Side-chain substitutions in a minibinder against a cupredoxin-like protein

The target is an EfeO-type cupredoxin-like domain-containing protein from Thalassospira.

Target sequence: MTKFLAVISVLLASAVFSTASHAADTKTIDLVIKDHKFTPAEITIPADTPVILQVKNADAAVEEFDSHDLRREKIIAPGMTAKIKLGPLSAGDYSFMGEFHASTAKGVVHVE

Starting binder: SNMTPEEIVARVEKLMRELKALIAAGNPDKEDDFRVLLQKLQPLRAKAKDPGAPITDLDISLVLFGERYVARNQ

None of these binders has been made or tested, so every structure and binding effect here is a prediction.

1. What does K40A, in the binder's second helix, do to the starting design? Result: Predicted affinity is much higher. The lysine only grazes target P78, whereas alanine settles against target V62. A methyl group probably suits this nonpolar spot better than a long, charged chain. This variant becomes the parent, the design that subsequent substitutions build on.

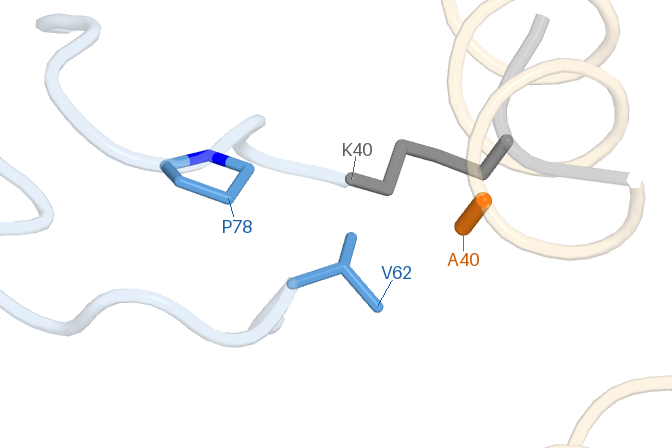
K40A near target V62 and P78, with the old side chain gray, the new one orange and target residues blue. These views use one predicted model apiece and draw its polar contacts as dashes; the discussion ignores those that don't recur across predictions.

2. What happens with D33K in helix 2 and Y69L in helix 3? Result: Predicted binding is much weaker, so the parent stays. In the parent, D33 forms a salt bridge with target K74 and a hydrogen bond to the backbone of target I75, while Y69 rests on target E73 and I75. The variant cannot be placed reliably. Repulsion between the new lysine and target K74 is plausible, but so is a cost from losing the tyrosine ring.

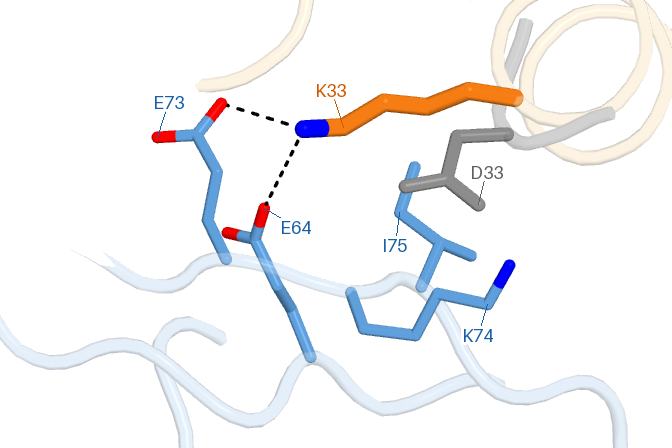
D33K beside target E64, E73, K74 and I75.

3. How does D33W fare alongside F65R and R72N in helix 3? Result: The variant has far lower predicted affinity and is dropped. Its bound position is uncertain. The parent's F65 lies against target E64, I75, E99 and F100, and its R72 pairs with target E64, E73 and E99. Replacing that ring, removing that charge or adding bulk at position 33 could each contribute.

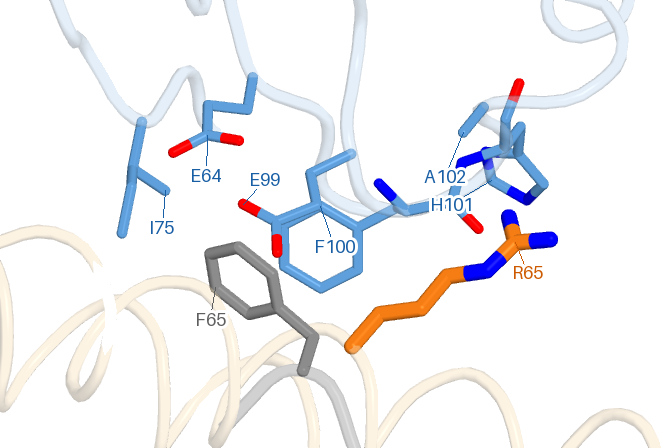
F65R, overlaid on the parent's pose, among target E64, I75, E99 and F100.

4. What if helix 3 takes S61F and F65N? Result: Binding is predicted to be much weaker, and neither is kept. Like the serine before it, F61 only brushes the target, around F100. N65 touches target F100 and hydrogen-bonds to its backbone, but gives up E64, I75 and E99. New contacts from binder L37 and Y69 do not compensate, and a ring one helical turn away seems no replacement for F65.

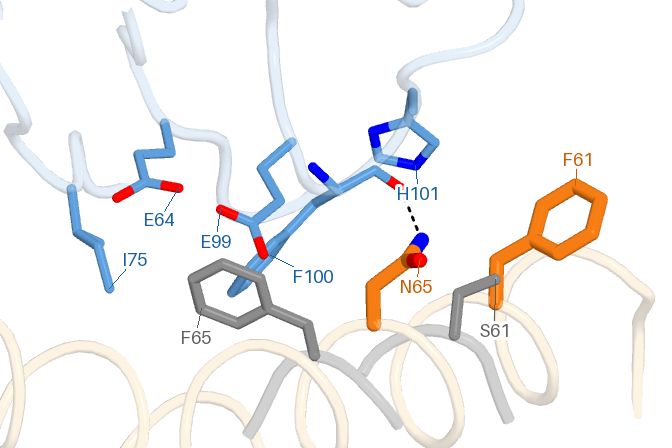
F65N and S61F with target E64, I75, E99, F100 and H101.

5. What is the effect of two aspartates in helix 3, F65D and R68D? Result: Predicted affinity is far lower, leaving the parent in place. No dependable complex emerges. The substitutions remove both the F65 ring and the R68 salt bridge to target E99, and the added negative charges would probably repel target E64 and E99.

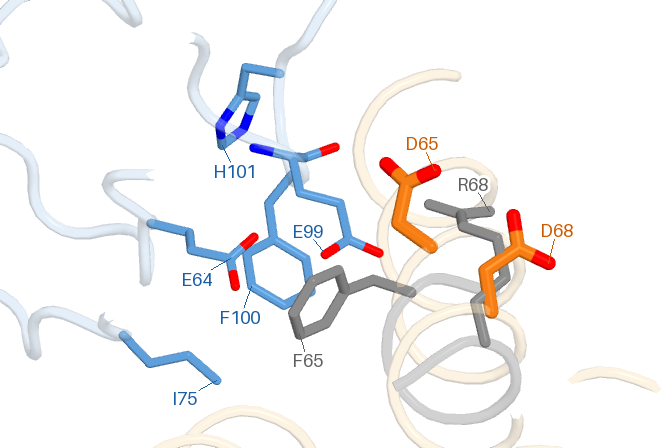
F65D and R68D near target E64, I75, E99 and F100.

6. What about K30L, in a binder loop, with V36A in helix 2? Result: Predicted binding is weaker, and the pair is set aside. K30 forms a salt bridge with target E73, while leucine finds no lasting partner. V36 touches target I75 and A77, while alanine here reaches only I75. Binder R72 also loses its bridges to target E64 and E99. The lost charge pairs may matter, but the two substitutions cannot be separated.

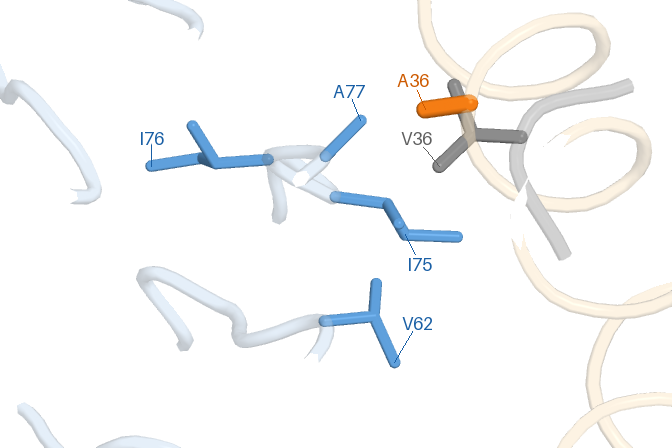
V36A beside target V62, I75, I76 and A77.

7. How does the binder respond to D33S and S61K? Result: Predicted affinity is higher, making this the new parent. Serine keeps the hydrogen bond to the target I75 backbone, though the salt bridge to K74 goes. K61 hydrogen-bonds to the backbone of target F100, a residue S61 hardly reaches. Binder D29 also gains a backbone hydrogen bond to target K74, while R72 loses its bridge to target E64. The new hydrogen bonds may outweigh the lost charge pairs.

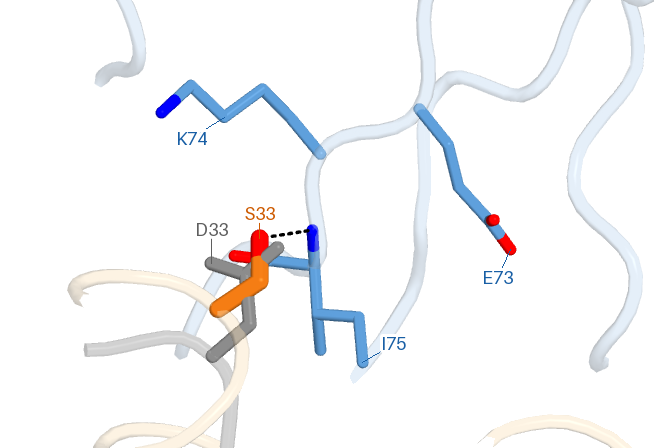
D33S next to target E73, K74 and I75.

8. Where do F65K and R68Q take the design? Result: To much weaker predicted binding, so both are discarded. K65 still meets target E99 and F100 but no longer E64 or I75, and glutamine cannot maintain the R68 salt bridge to target E99. Binder K61 gains contact with target F100. Even with acids nearby, a positive charge appears to be a poor exchange for the ring at position 65.

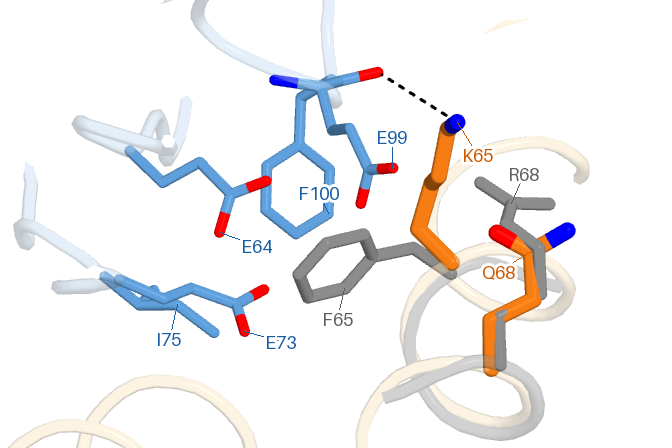
F65K and R68Q with target E64, E73, I75, E99 and F100.

9. What comes of pairing V36A with K61V? Result: Predicted binding is stronger, and both carry forward. This time A36 retains both target I75 and A77. V61 trades the lysine's backbone hydrogen bond for nonpolar contact with target F100, and binder A40 regains contact with target V62. The smaller residue at 36 may let helix 2 sit closer, although its share of the gain is unknown.

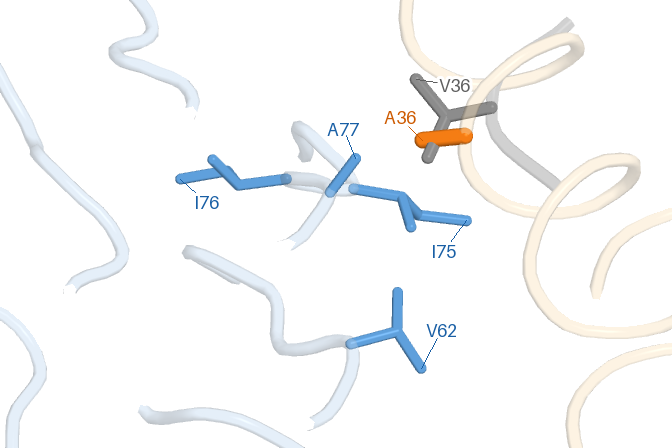
V36A facing target V62, I75, I76 and A77.

10. What do P43K in helix 2 and L58M and V61K in helix 3 do together? Result: The trio gives higher predicted affinity and becomes the parent. M58 lies against target F100, which leucine only skims. K61 also contacts F100 and adds a hydrogen bond to the backbone of target E99. K43 just reaches target A60, whereas proline has no steady contact. Fuller coverage of F100 could explain the gain, as could removing a proline from a helix.

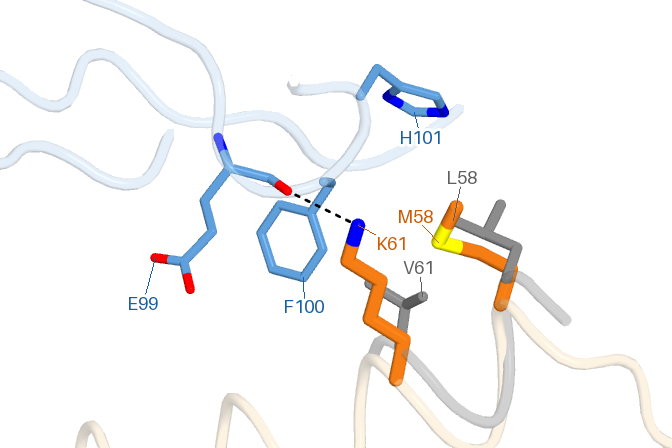
V61K and L58M beside target E99, F100 and H101.

11. How does the combination of S33M, A36V and R68Y compare? Result: Predicted affinity is much lower, and the parent stands. In the parent, S33 hydrogen-bonds to the target I75 backbone, A36 fits against target I75, I76 and A77, and R68 only grazes target E99. Larger residues might crowd the helix 2 contact, but without a trustworthy model of the complex the cause stays open.

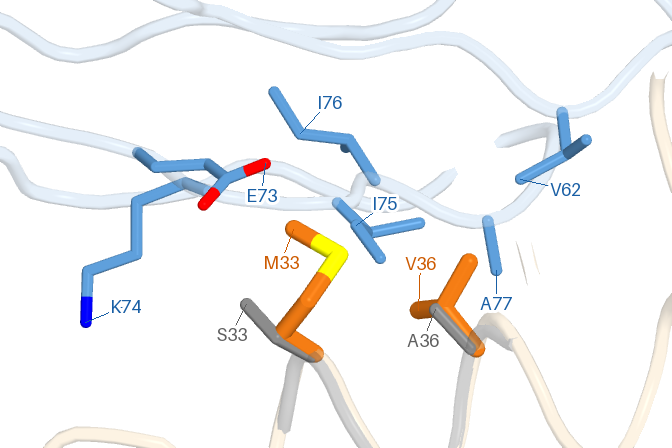
A36V and S33M, overlaid on the parent's pose, near target K74, I75, I76 and A77.

12. What does a larger ring, F65W, do on its own? Result: Predicted binding is much weaker, so phenylalanine stays. Tryptophan touches the same target residues, E64, I75, E99 and F100, and adds a hydrogen bond to E99, while binder D32 gains a salt bridge with target K74. These contacts do not explain the loss. Perhaps the site accommodates the bigger ring only with strain.

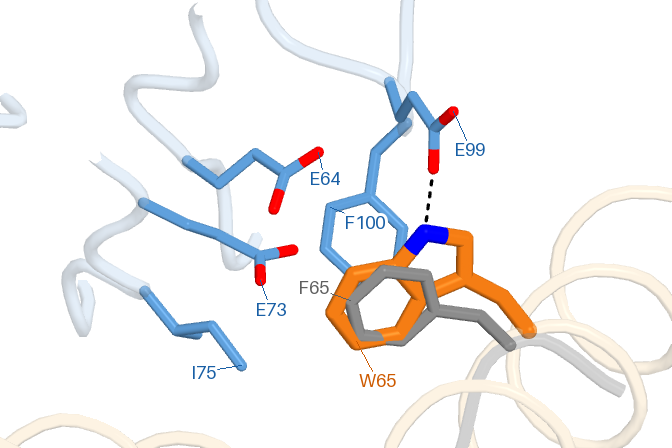
F65W among target E64, E73, I75, E99 and F100.

13. What follows from A40E, K61M and F65I? Result: Far lower predicted affinity, and none is retained. I65 keeps target E99 and F100 but loses E64 and I75. M61 stays on target F100 without the lysine's hydrogen bond, E40 brings a charge to nonpolar target V62, and binder A36 loses target I76. All three may contribute, but a branched aliphatic chain seems unable to span the site as phenylalanine does.

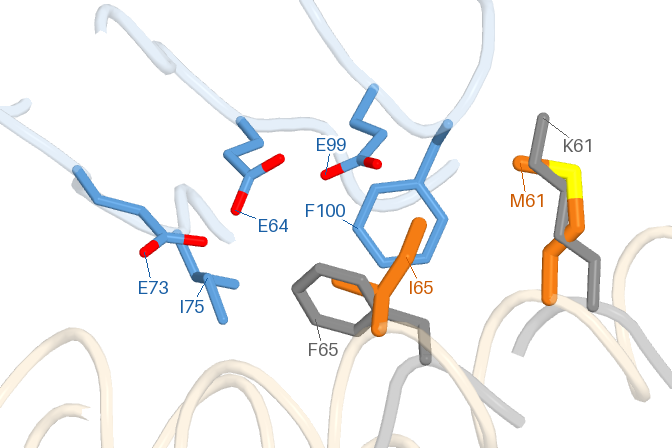
F65I and K61M with target E64, E73, I75, E99 and F100.

14. How does the single substitution A36T fare? Result: The model predicts weaker binding, so alanine remains. Threonine holds target I75 and A77 but loses I76, and binder A40 parts from target V62. New salt bridges, from binder K30 to target E73 and binder R72 to target E99, do not make up the difference. The branched side chain may nudge helix 2 away.

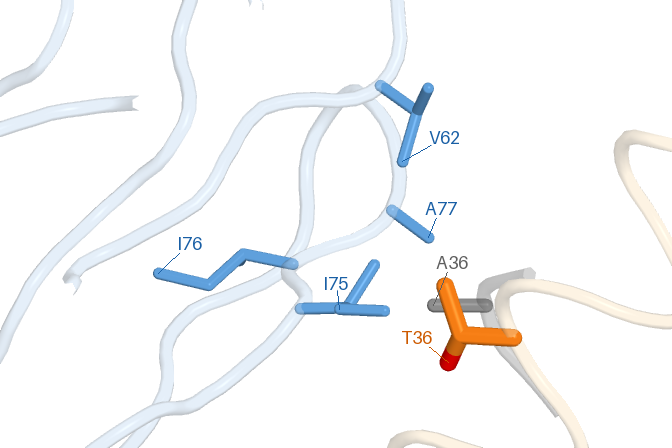
A36T beside target V62, I75, I76 and A77.

15. What about two leucines in helix 2, A36L and A40L? Result: Predicted affinity is lower, and the parent is unchanged. L40 still touches target V62, but L36 loses target I76 while keeping I75 and A77. Binder D29 loses its backbone hydrogen bond to target K74, although R72 gains a bridge to target E99. Along this face, close approach seems to matter more than added hydrophobic bulk.

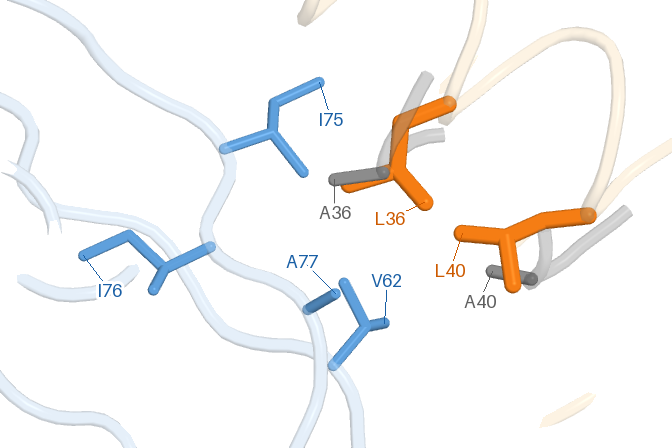
A36L and A40L near target V62, I75, I76 and A77.

16. What does L62G do in helix 3? Result: Binding is predicted to be far weaker, so leucine is kept. L62 leans on target F100, and the glycine variant has no reliable bound arrangement. Glycine removes that side chain and tends to loosen helices, so both contact and folding could suffer.

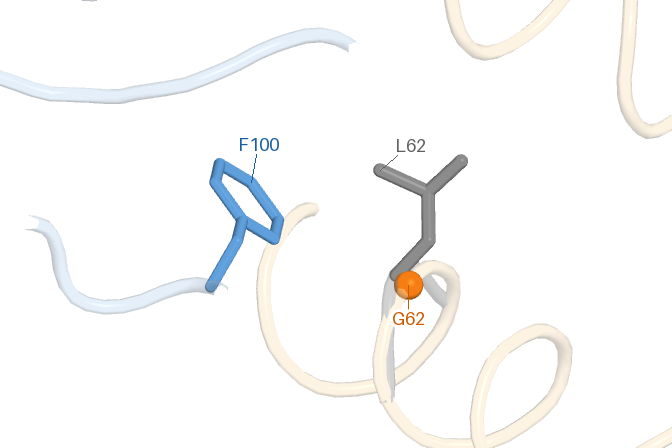
L62G, overlaid on the parent's pose, next to target F100.

The best design overall is variant 10, with a confidently modelled interface and much higher predicted affinity than the start. It carries D33S, V36A, K40A, P43K, L58M and S61K.

Final binder: SNMTPEEIVARVEKLMRELKALIAAGNPDKEDSFRALLQALQKLRAKAKDPGAPITDMDIKLVLFGERYVARNQ

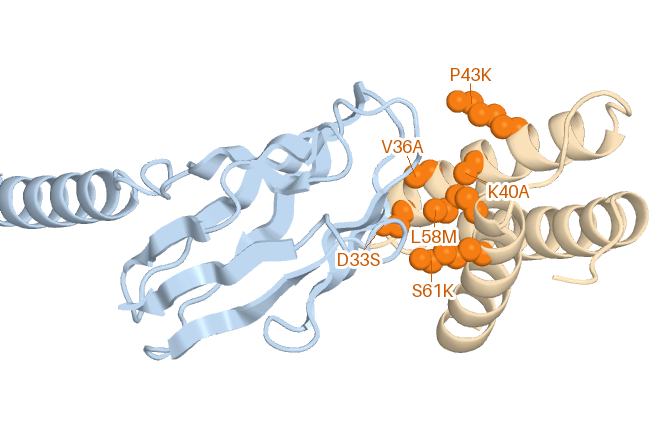
The final complex, with the target pale blue, the binder pale orange and side chains that differ from the start as orange spheres.

The predictions favor a binder that covers target I75 and F100. Binder F65 touches both, and every variant replacing it has much weaker predicted binding, though only tryptophan is tried alone. Around target F100, the favored set is nonpolar M58 and L62 plus K61, whose long chain also reaches the target backbone. Binder L37 and Y69 help cover target I75, and R72 supplies a positive partner for target E73.

Along helix 2, the predictions favor small side chains: serine at 33 to hydrogen-bond with the target I75 backbone, alanine at 36 against target I75 through A77, and alanine at 40 against target V62. They argue against bulk at those positions, glycine at 62 and probably acids facing target E64 and E99. Extra salt bridges appear not to compensate for a poorer fit.